Interviewer: Which surface of the target, the bacterial hydrogenase maturation factor HypA, does this nanobody cover?

Designer: A helix near the N-terminus and a neighbouring strand, both met by CDR3, plus a further patch of strands beside CDR2. All the structures and binding changes here are computed, not measured.

Interviewer: The target sequence is: MHEVGITRSIIEIAERSARDQGASKILSVTVEIGALSGVMAEAVEFCFEACSCGTFLEGATLIIEQIAGRGRCRECGTEAAIDTFTFACPACGEFALDRLQGDELRIREMEID

The starting nanobody, numbered sequentially along its chain, is: QVQLQESGGGLVQAGGSLRLSCAASGSLSGFSEPGWYRQAPGKEREFVATITRGGSTNYADSVKGRFTISRDNAKNTVYLQMNSLKPEDTAVYYCAVAEIVDLERGIELIYWGQGTQVTVSS

In silico complex, binder last:
Amino acid sequence: MHEVGITRSIIEIAERSARDQGASKILSVTVEIGALSGVMAEAVEFCFEACSCGTFLEGATLIIEQIAGRGRCRECGTEAAIDTFTFACPACGEFALDRLQGDELRIREMEID
Amino acid sequence: QVQLQESGGGLVQAGGSLRLSCAASGSLSGFSEPGWYRQAPGKEREFVATITRGGSTNYADSVKGRFTISRDNAKNTVYLQMNSLKPEDTAVYYCAVAEIVDLERGIELIYWGQGTQVTVSS
């Protein structure tokens, strides 16, 4: 149900944004989901059709762009690909990785009619 | 609602420099991370650079060492200094910000400027 709640909130936000622009129909919505966000893109895709029924997004195309995790070590400055199980810098071994990207949960753009 | 206006684009020869500006208006609430993106003819829009309120920066590999993002909080403006320009940098450059619109779930909405053309001739 985690992704159902996220999907419903995305739809509500998109509807509010489209309404503020004077529209009542959305043709597509592009969502960025980071690999480190804890949100499964496939689950959002699975929920979308049912959640969008009766809304401005009914019949709309959902586009998900997955954003890879990247980090930078505070100790040695190395930038590296990271996943949810990456705790130590792969170059120096220190527990000093700062996330540069991968936490995204964002409505990037939408196409309105 | 946030409104963004880019400026500073133009025609420049390869090896030259340009400085893009993005002026923001309106109030931002929640978390914001201004950035620059670009779209070349026939290609998808791609990430260029972002900067946090604290000044931490992130760059696409294709521009590292040549482009510098900065911000002036007093002027509510974000800059992109583009040096050593190549024809491959030719694109429409867009400013973008993200606003947190569902704080509980961490959902953000991205706002875009209208773009400024950068053309690099060989």
């Amino acid at each position: 149900m985690h992704e159902v709640g996220i999907t419903r909130s995305i739809i509500e936000i998109a509807e509010r944004s489209a309404r503020d622009q004077g529209a009542s129909k959305i043709l597509s919505v592009t969502v960025e989901i980071g690999a480190l966000s804890g949100v499964m893109a496939e689950a959002v895709e699975f929920c979308f059709e049912a959640c969008s029924c009766g809304t401005f997004l009914e019949g709309a195309t959902l586009i998900i762009e997955q954003i890879a995790g990247r980090g930078r070590c505070r100790e040695c400055g190395t930038e590296a690909a990271i996943d949810t199980f990456t705790f130590a810098c792969p170059a120096c071994g220190e527990f000093a990785l700062d996330r540069l990207q991968g936490d995204e949960l964002r409505i990037r753009e939408m196409e309105i009619d | 609602q946030v409104q963004l206006q880019e400026s500073g684009g133009g025609l420049v020869q390869a090896g030259g420099s340009l400085r893009l500006s993005c002026a923001a208006s309106g109030s931002l609430s929640g978390f914001s991370e201004p950035g620059w993106y670009r779209q070349a003819p026939g290609k998808e829009r791609e990430f260029v650079a972002t900067i946090t309120r604290g000044g931490s920066t992130n760059y696409a590999d294709s521009v590292k060492g040549r482009f510098t993002i900065s911000r002036d909080n007093a002027k509510n403006t974000v800059y992109l200094q583009m040096n050593s320009l190549k024809p491959e940098d030719t694109a429409v450059y867009y400013c973008a910000v993200a606003e947190i619109v569902d704080l509980e779930r961490g959902i953000e909405l991205i706002y875009w400027g209208q773009g400024t053309q950068v053309t690099v001739s060989s």

Take the nanobody mutation I110E. CDR3's I110 lies against target R106 and R108, with a backbone hydrogen bond to target I107. Good idea or bad idea for predicted binding?

Designer: Bad idea; predicted binding drops sharply, and no reliable pose emerges. Glutamate may be a poor substitute for isoleucine against the arginines' greasy stems.

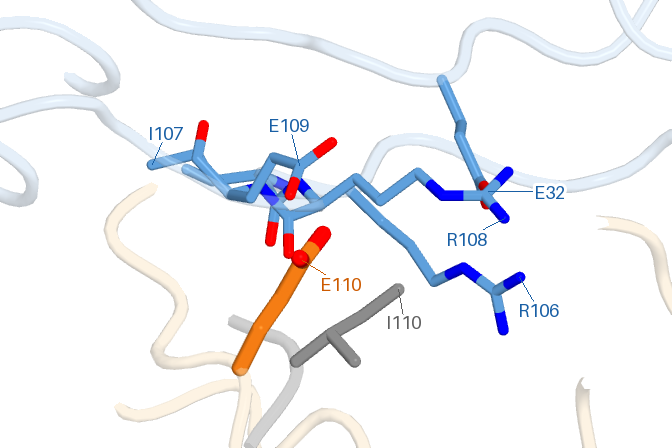
I110E overlaid on the starting pose near target R106 and R108, with the old side chain gray, the new orange and target residues blue. Here and below, any dashes link polar atoms that lie close in one sampled model; the text goes by what most predictions agree on, which may be fewer bonds.

Interviewer: Sort D102T with I110W by its prediction: stronger binder, weaker binder, or no change? CDR3's D102 hydrogen-bonds to target S9.

Designer: Weaker, as modelled. W110 keeps isoleucine's partners, but T102 has no lasting contact, and the pose shifts, taking binder R105 off target G5. Tryptophan's bulk could be responsible, though neither mutation is isolated.

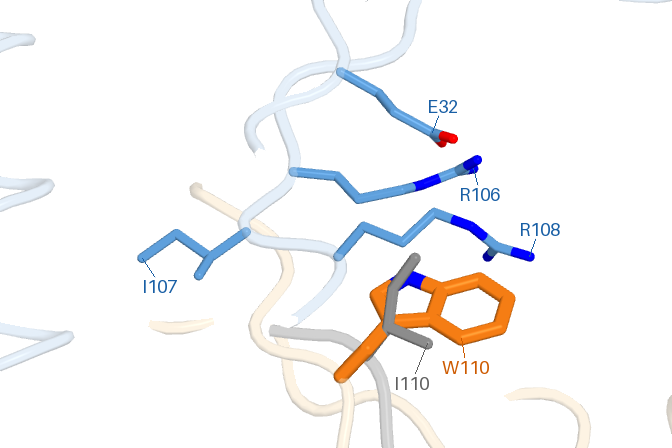
I110W beside target E32, R106, I107 and R108.

Interviewer: In CDR3, G106 grazes target L105, while E108 rests on target R106 and pairs its backbone with target L105 and I107. Does G106Y with E108V strengthen or weaken the modelled complex?

Designer: It weakens the predicted complex greatly, leaving no convincing pose. Glycine may allow a turn that the strand pairing needs, but valine could also be at fault.

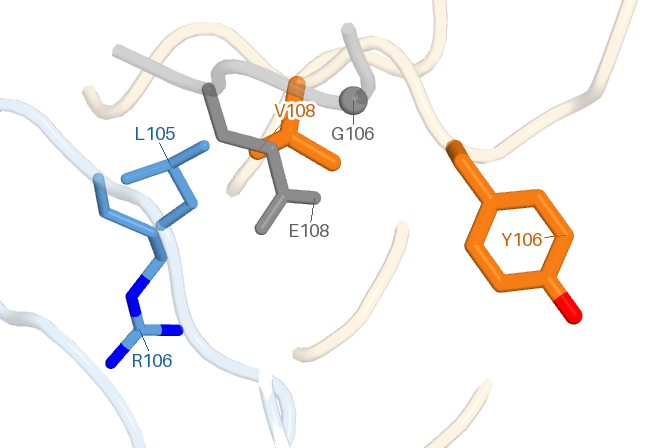
G106Y and E108V overlaid on the starting pose, by target L105 and R106.

Interviewer: Is HypA predicted to be bound less tightly after S32T, T57I, E104R and R105Y? CDR1's S32 and CDR3's E104 lack stable contacts, CDR2's T57 hydrogen-bonds through its backbone to target R72, and CDR3's R105 covers target G5 and I6.

Designer: Yes, far less tightly, the model predicts. It cannot place this mutant reliably, and the four mutations can't be separated here.

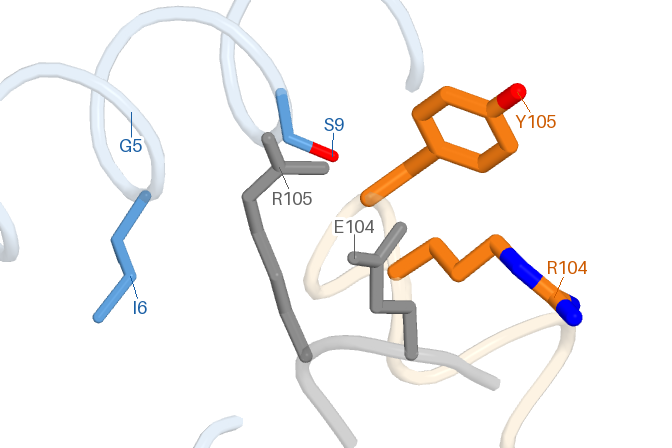
E104R and R105Y overlaid on the starting pose, with target G5, I6 and S9.

Interviewer: How about R105Y with V101Q, where CDR3's valine touches target I13? Good idea or bad?

Designer: Good idea; predicted affinity rises, and this mutant becomes the current lead. Q101 keeps target I13 and hydrogen-bonds to target R16, while Y105 covers target G5, I6 and now S9. A flat ring plausibly suits the space over glycine, though either mutation could supply the gain.

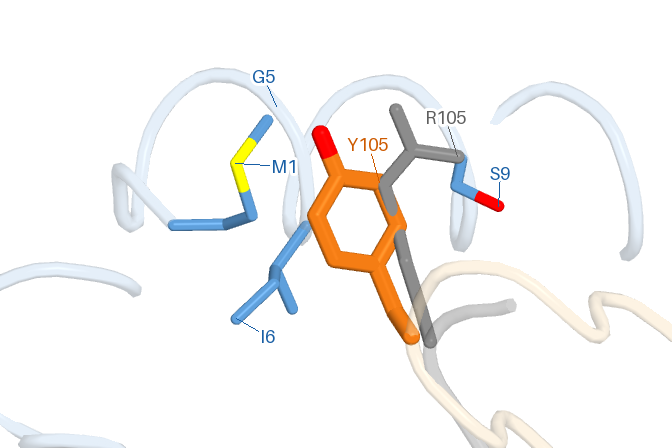
R105Y beside target M1, G5, I6 and S9.

Interviewer: Which bin for E33P with A98I? CDR1's E33 forms a salt bridge with target R106, which CDR3's A98 just brushes.

Designer: A much weaker binder in the prediction, without a dependable pose. Proline removes the charge partner and constrains the backbone, and isoleucine may crowd the same arginine.

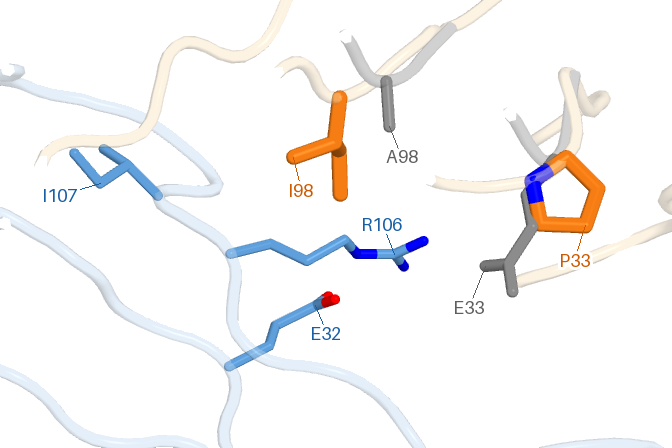
E33P and A98I overlaid on the current lead's pose, near target E32, R106 and I107.

Interviewer: D102Y replaces the aspartate bonded to target S9. Does that strengthen or weaken the predicted complex?

Designer: Weakens it, computationally. The tyrosine finds no consistent partner, so perhaps a large ring fits poorly at this edge of the helix.

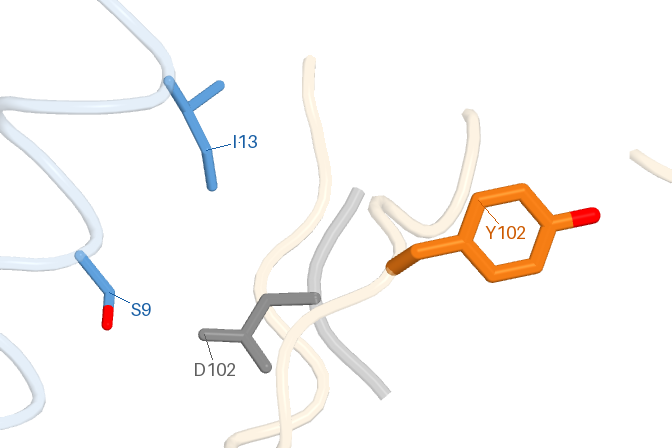
D102Y near target S9 and I13.

Interviewer: Is the target expected to be held less tightly after T57I alone, at the backbone bond to target R72?

Designer: No, more tightly, by prediction, making this the current lead. I57 keeps that bond and adds nothing, so the contacts don't explain the gain.

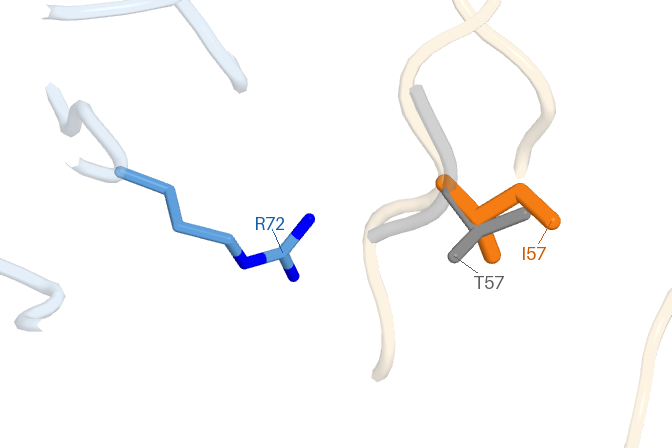
T57I beside target R72.

Interviewer: Next, S56I with E104R. CDR2's S56 skims target D98 and L100, and E104 has no regular partner on HypA. Good or bad?

Designer: Bad; expected binding falls steeply, and the pose becomes uncertain. Neither old residue contributed much contact, so the cause is unclear.

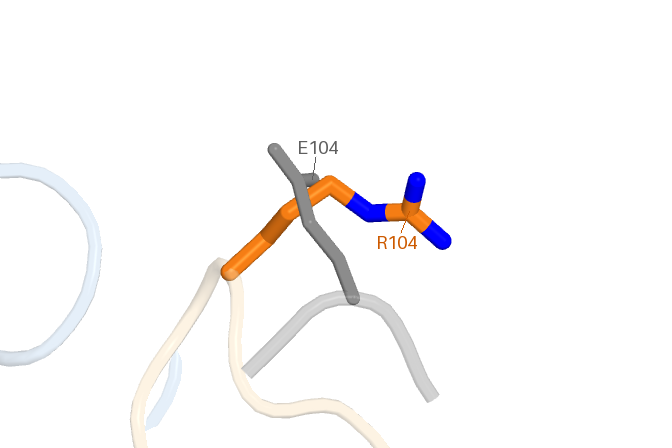
E104R overlaid on the current lead's pose, with no target residue close enough to draw.

Interviewer: Is predicted binding stronger, weaker or unchanged for P34M in CDR1 with L103S in CDR3? Neither original residue stays in touch with HypA.

Designer: Essentially no predicted change, so the current lead stands. Neither replacement engages HypA. Binder R45 gains a salt bridge to target E109, while contacts with target L100 and D102's bond to target S9 go, perhaps cancelling out.

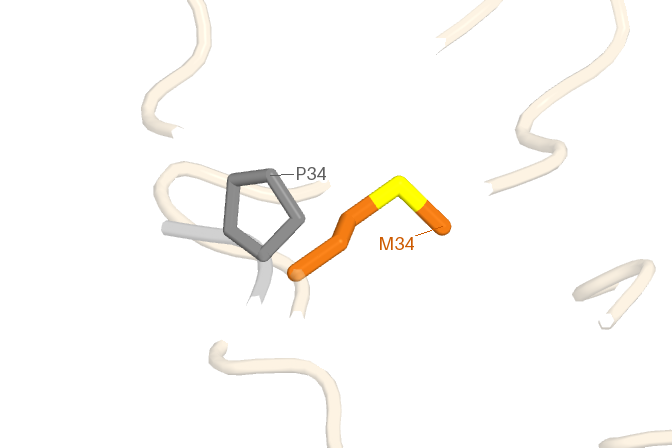
P34M, with no target residue within drawing range.

Interviewer: Do Y105H, G106A, L109Q and I110L together strengthen or weaken the computed complex? Y105 covers target H2, G5 and I6, G106 grazes target L105, CDR3's L109 leans on target I107, and I110 sits on the two arginines.

Designer: They weaken it severely in the model, which finds no trustworthy pose. Helix and strand contacts are altered at once, so no single mutation can be blamed.

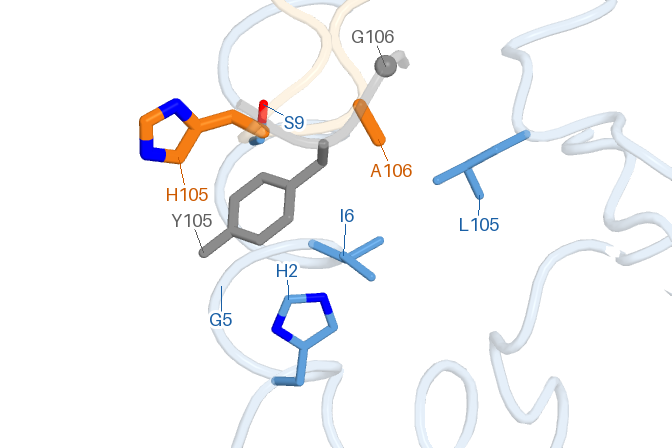
Y105H and G106A overlaid on the current lead's pose, by target H2, G5, I6, S9 and L105.

Interviewer: CDR3's I107 nestles among target I6, S9, I10, I13 and L105. Is HypA predicted to be bound less tightly after I107L, with I110R at the strand contact?

Designer: Yes, far less tightly, as computed. The pose moves, L107 loses the pocket, and R110 leaves the strand, only brushing target D20. The pocket may need isoleucine's shape, or the target's arginines may repel the new one.

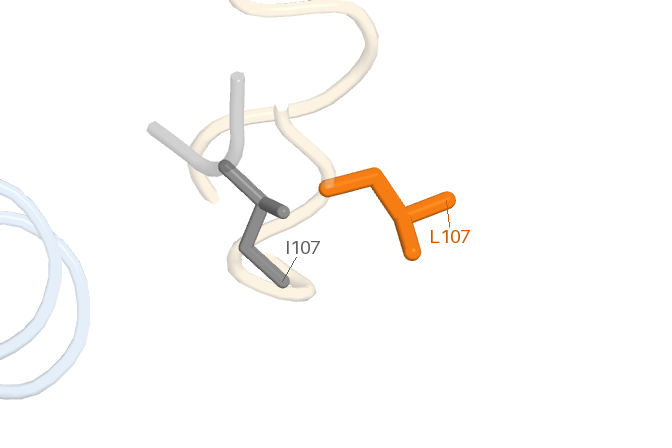
I107L with the old binder overlaid on the new pose, and no target residue close enough to draw.

Interviewer: And E104R alone, at a position with no firm hold on HypA? Good idea or bad?

Designer: Bad idea; predicted binding collapses, with no credible pose. This mutation could therefore account for both earlier losses that included it. Contacts with HypA don't explain it; reversing the charge might reshape CDR3.

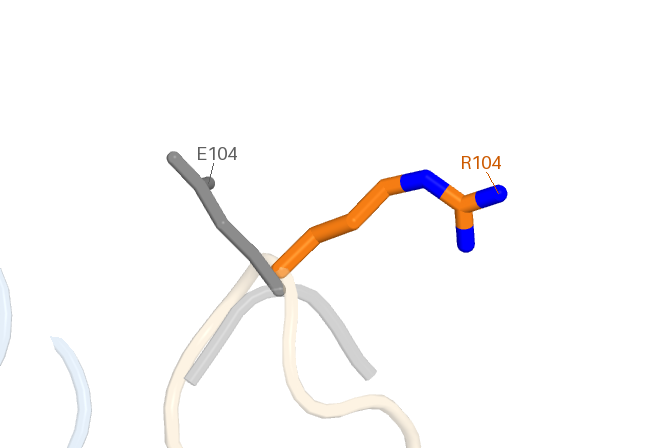
E104R overlaid on the current lead's pose, with no target residue in drawing range.

Interviewer: Where does D102Q fall in the predictions, replacing the hydrogen-bond partner of target S9: stronger, weaker or the same?

Designer: About the same, the model says, and it isn't kept. Q102 only skims target S9 and I13. That suggests the bond is dispensable, and that tyrosine's problem was more likely its bulk.

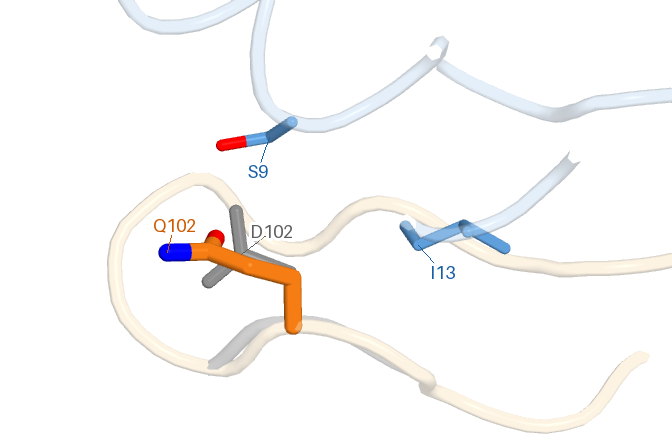
D102Q near target S9 and I13.

Interviewer: Now I57G, Y105I, E108L and I110G. I57 bonds to target R72, Y105 covers the helix, and E108 and I110 pair with the strand. Are they expected to strengthen or weaken the complex?

Designer: They weaken the modelled complex drastically, and no pose is convincing. Glycines remove side chains and loosen the backbone, which probably undermines the pairing, though any of the four may contribute.

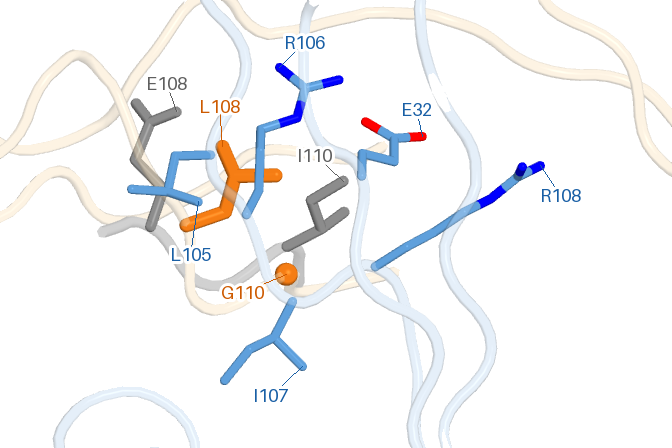
E108L and I110G overlaid on the current lead's pose, along target E32 and L105 to R108.

Interviewer: Is HypA modelled as held less tightly after S56I, I100L, Q101R and L103Y? S56 skims target D98 and L100, Q101 touches target I13, and CDR3's I100 and L103 have no settled contacts.

Designer: No, about equally tightly in the prediction, so the current lead stays. I56 settles against target D98 and R101 keeps target I13, while the other two remain unengaged. Binder N58 loses its hydrogen bond to target L100's backbone, possibly offsetting any gain.

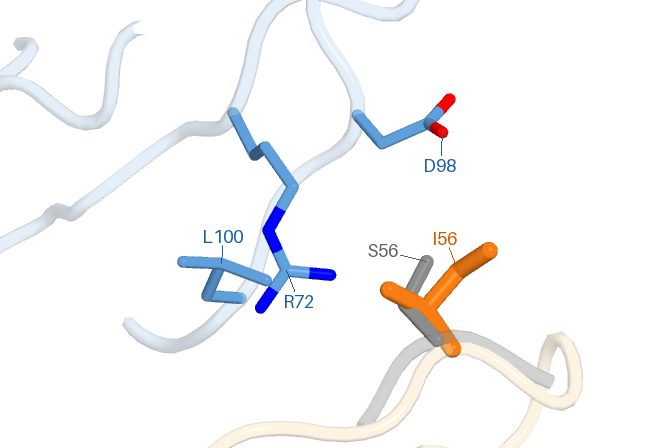
S56I among target R72, D98 and L100.

Interviewer: What about S32T, P34M, S56I and L103S? Of the old residues, only S56 reaches HypA, lightly, at its D98 and L100. Good or bad?

Designer: Good; predicted affinity rises, and all four enter the current lead. I56 rests on target D98 and Y105 reaches target S9, although some contacts with target L100 go. The other three make no lasting contact. Isoleucine's packing may help, but it also appeared in a neutral mutant, so the credit belongs to the combination.

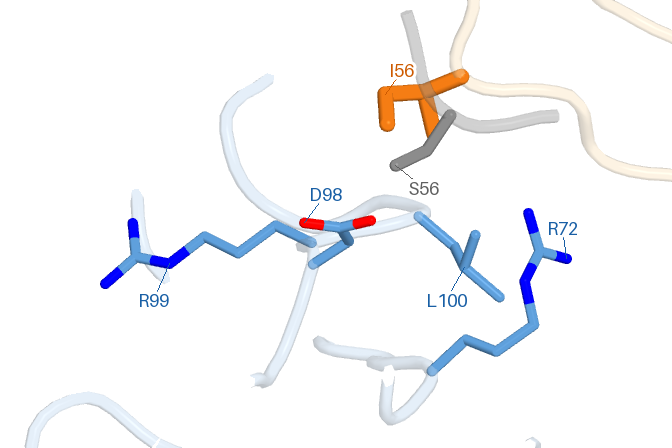
S56I beside target R72, D98, R99 and L100.

Interviewer: Sort D102N, S103E, L109I and I110E. D102 now just grazes target S9 and I13, S103 is free of the target, L109 touches target I107, and I110 lies on target R106 and R108.

Designer: A weaker binder, as predicted, so it is dropped. The first three positions keep much the same contacts. E110 holds the strand here and forms a salt bridge with target R106, but sits near target E32. That repulsion may outweigh the bridge, which would also fit the loss with I110E alone.

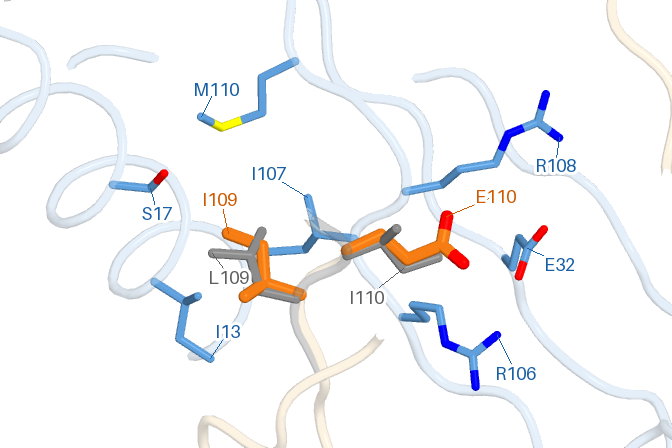
L109I and I110E near target E32, R106, I107 and R108.

Interviewer: Which design is best overall?

Designer: The one carrying S32T, P34M, S56I, T57I, V101Q, L103S and R105Y. It has a confidently modelled interface and is predicted to bind far better than the start.

Its sequence is: QVQLQESGGGLVQAGGSLRLSCAASGSLSGFTEMGWYRQAPGKEREFVATITRGGIINYADSVKGRFTISRDNAKNTVYLQMNSLKPEDTAVYYCAVAEIQDSEYGIELIYWGQGTQVTVSS

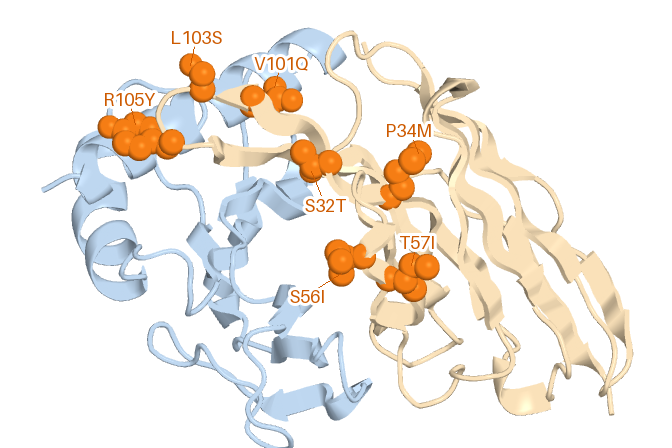
The final complex, with HypA pale blue, the nanobody pale orange and side chains that differ from the start as orange spheres.

Interviewer: So what does HypA want from a binder?

Designer: The predictions favor a CDR3 that pairs its backbone with the target strand through E108 and I110, flanked by L109 and framework W112, and fills the hydrophobic pocket between helix and strand with I107. On the helix, they favor Y105's ring over target G5, I6 and S9, together with a side chain at 101 long enough to rest on target I13. Acidic E33 and basic framework K64 complement target R106 and E79, while CDR2's I56 and I57 meet target D98 and R72.

They disfavor arginine at binder position 104, despite its lack of contacts, a bulky ring at 102, and charge at 110. Every mutant that replaces G106, I107, E108, L109 or I110 is predicted to bind worse, mostly in combinations, so that stretch looks best left intact.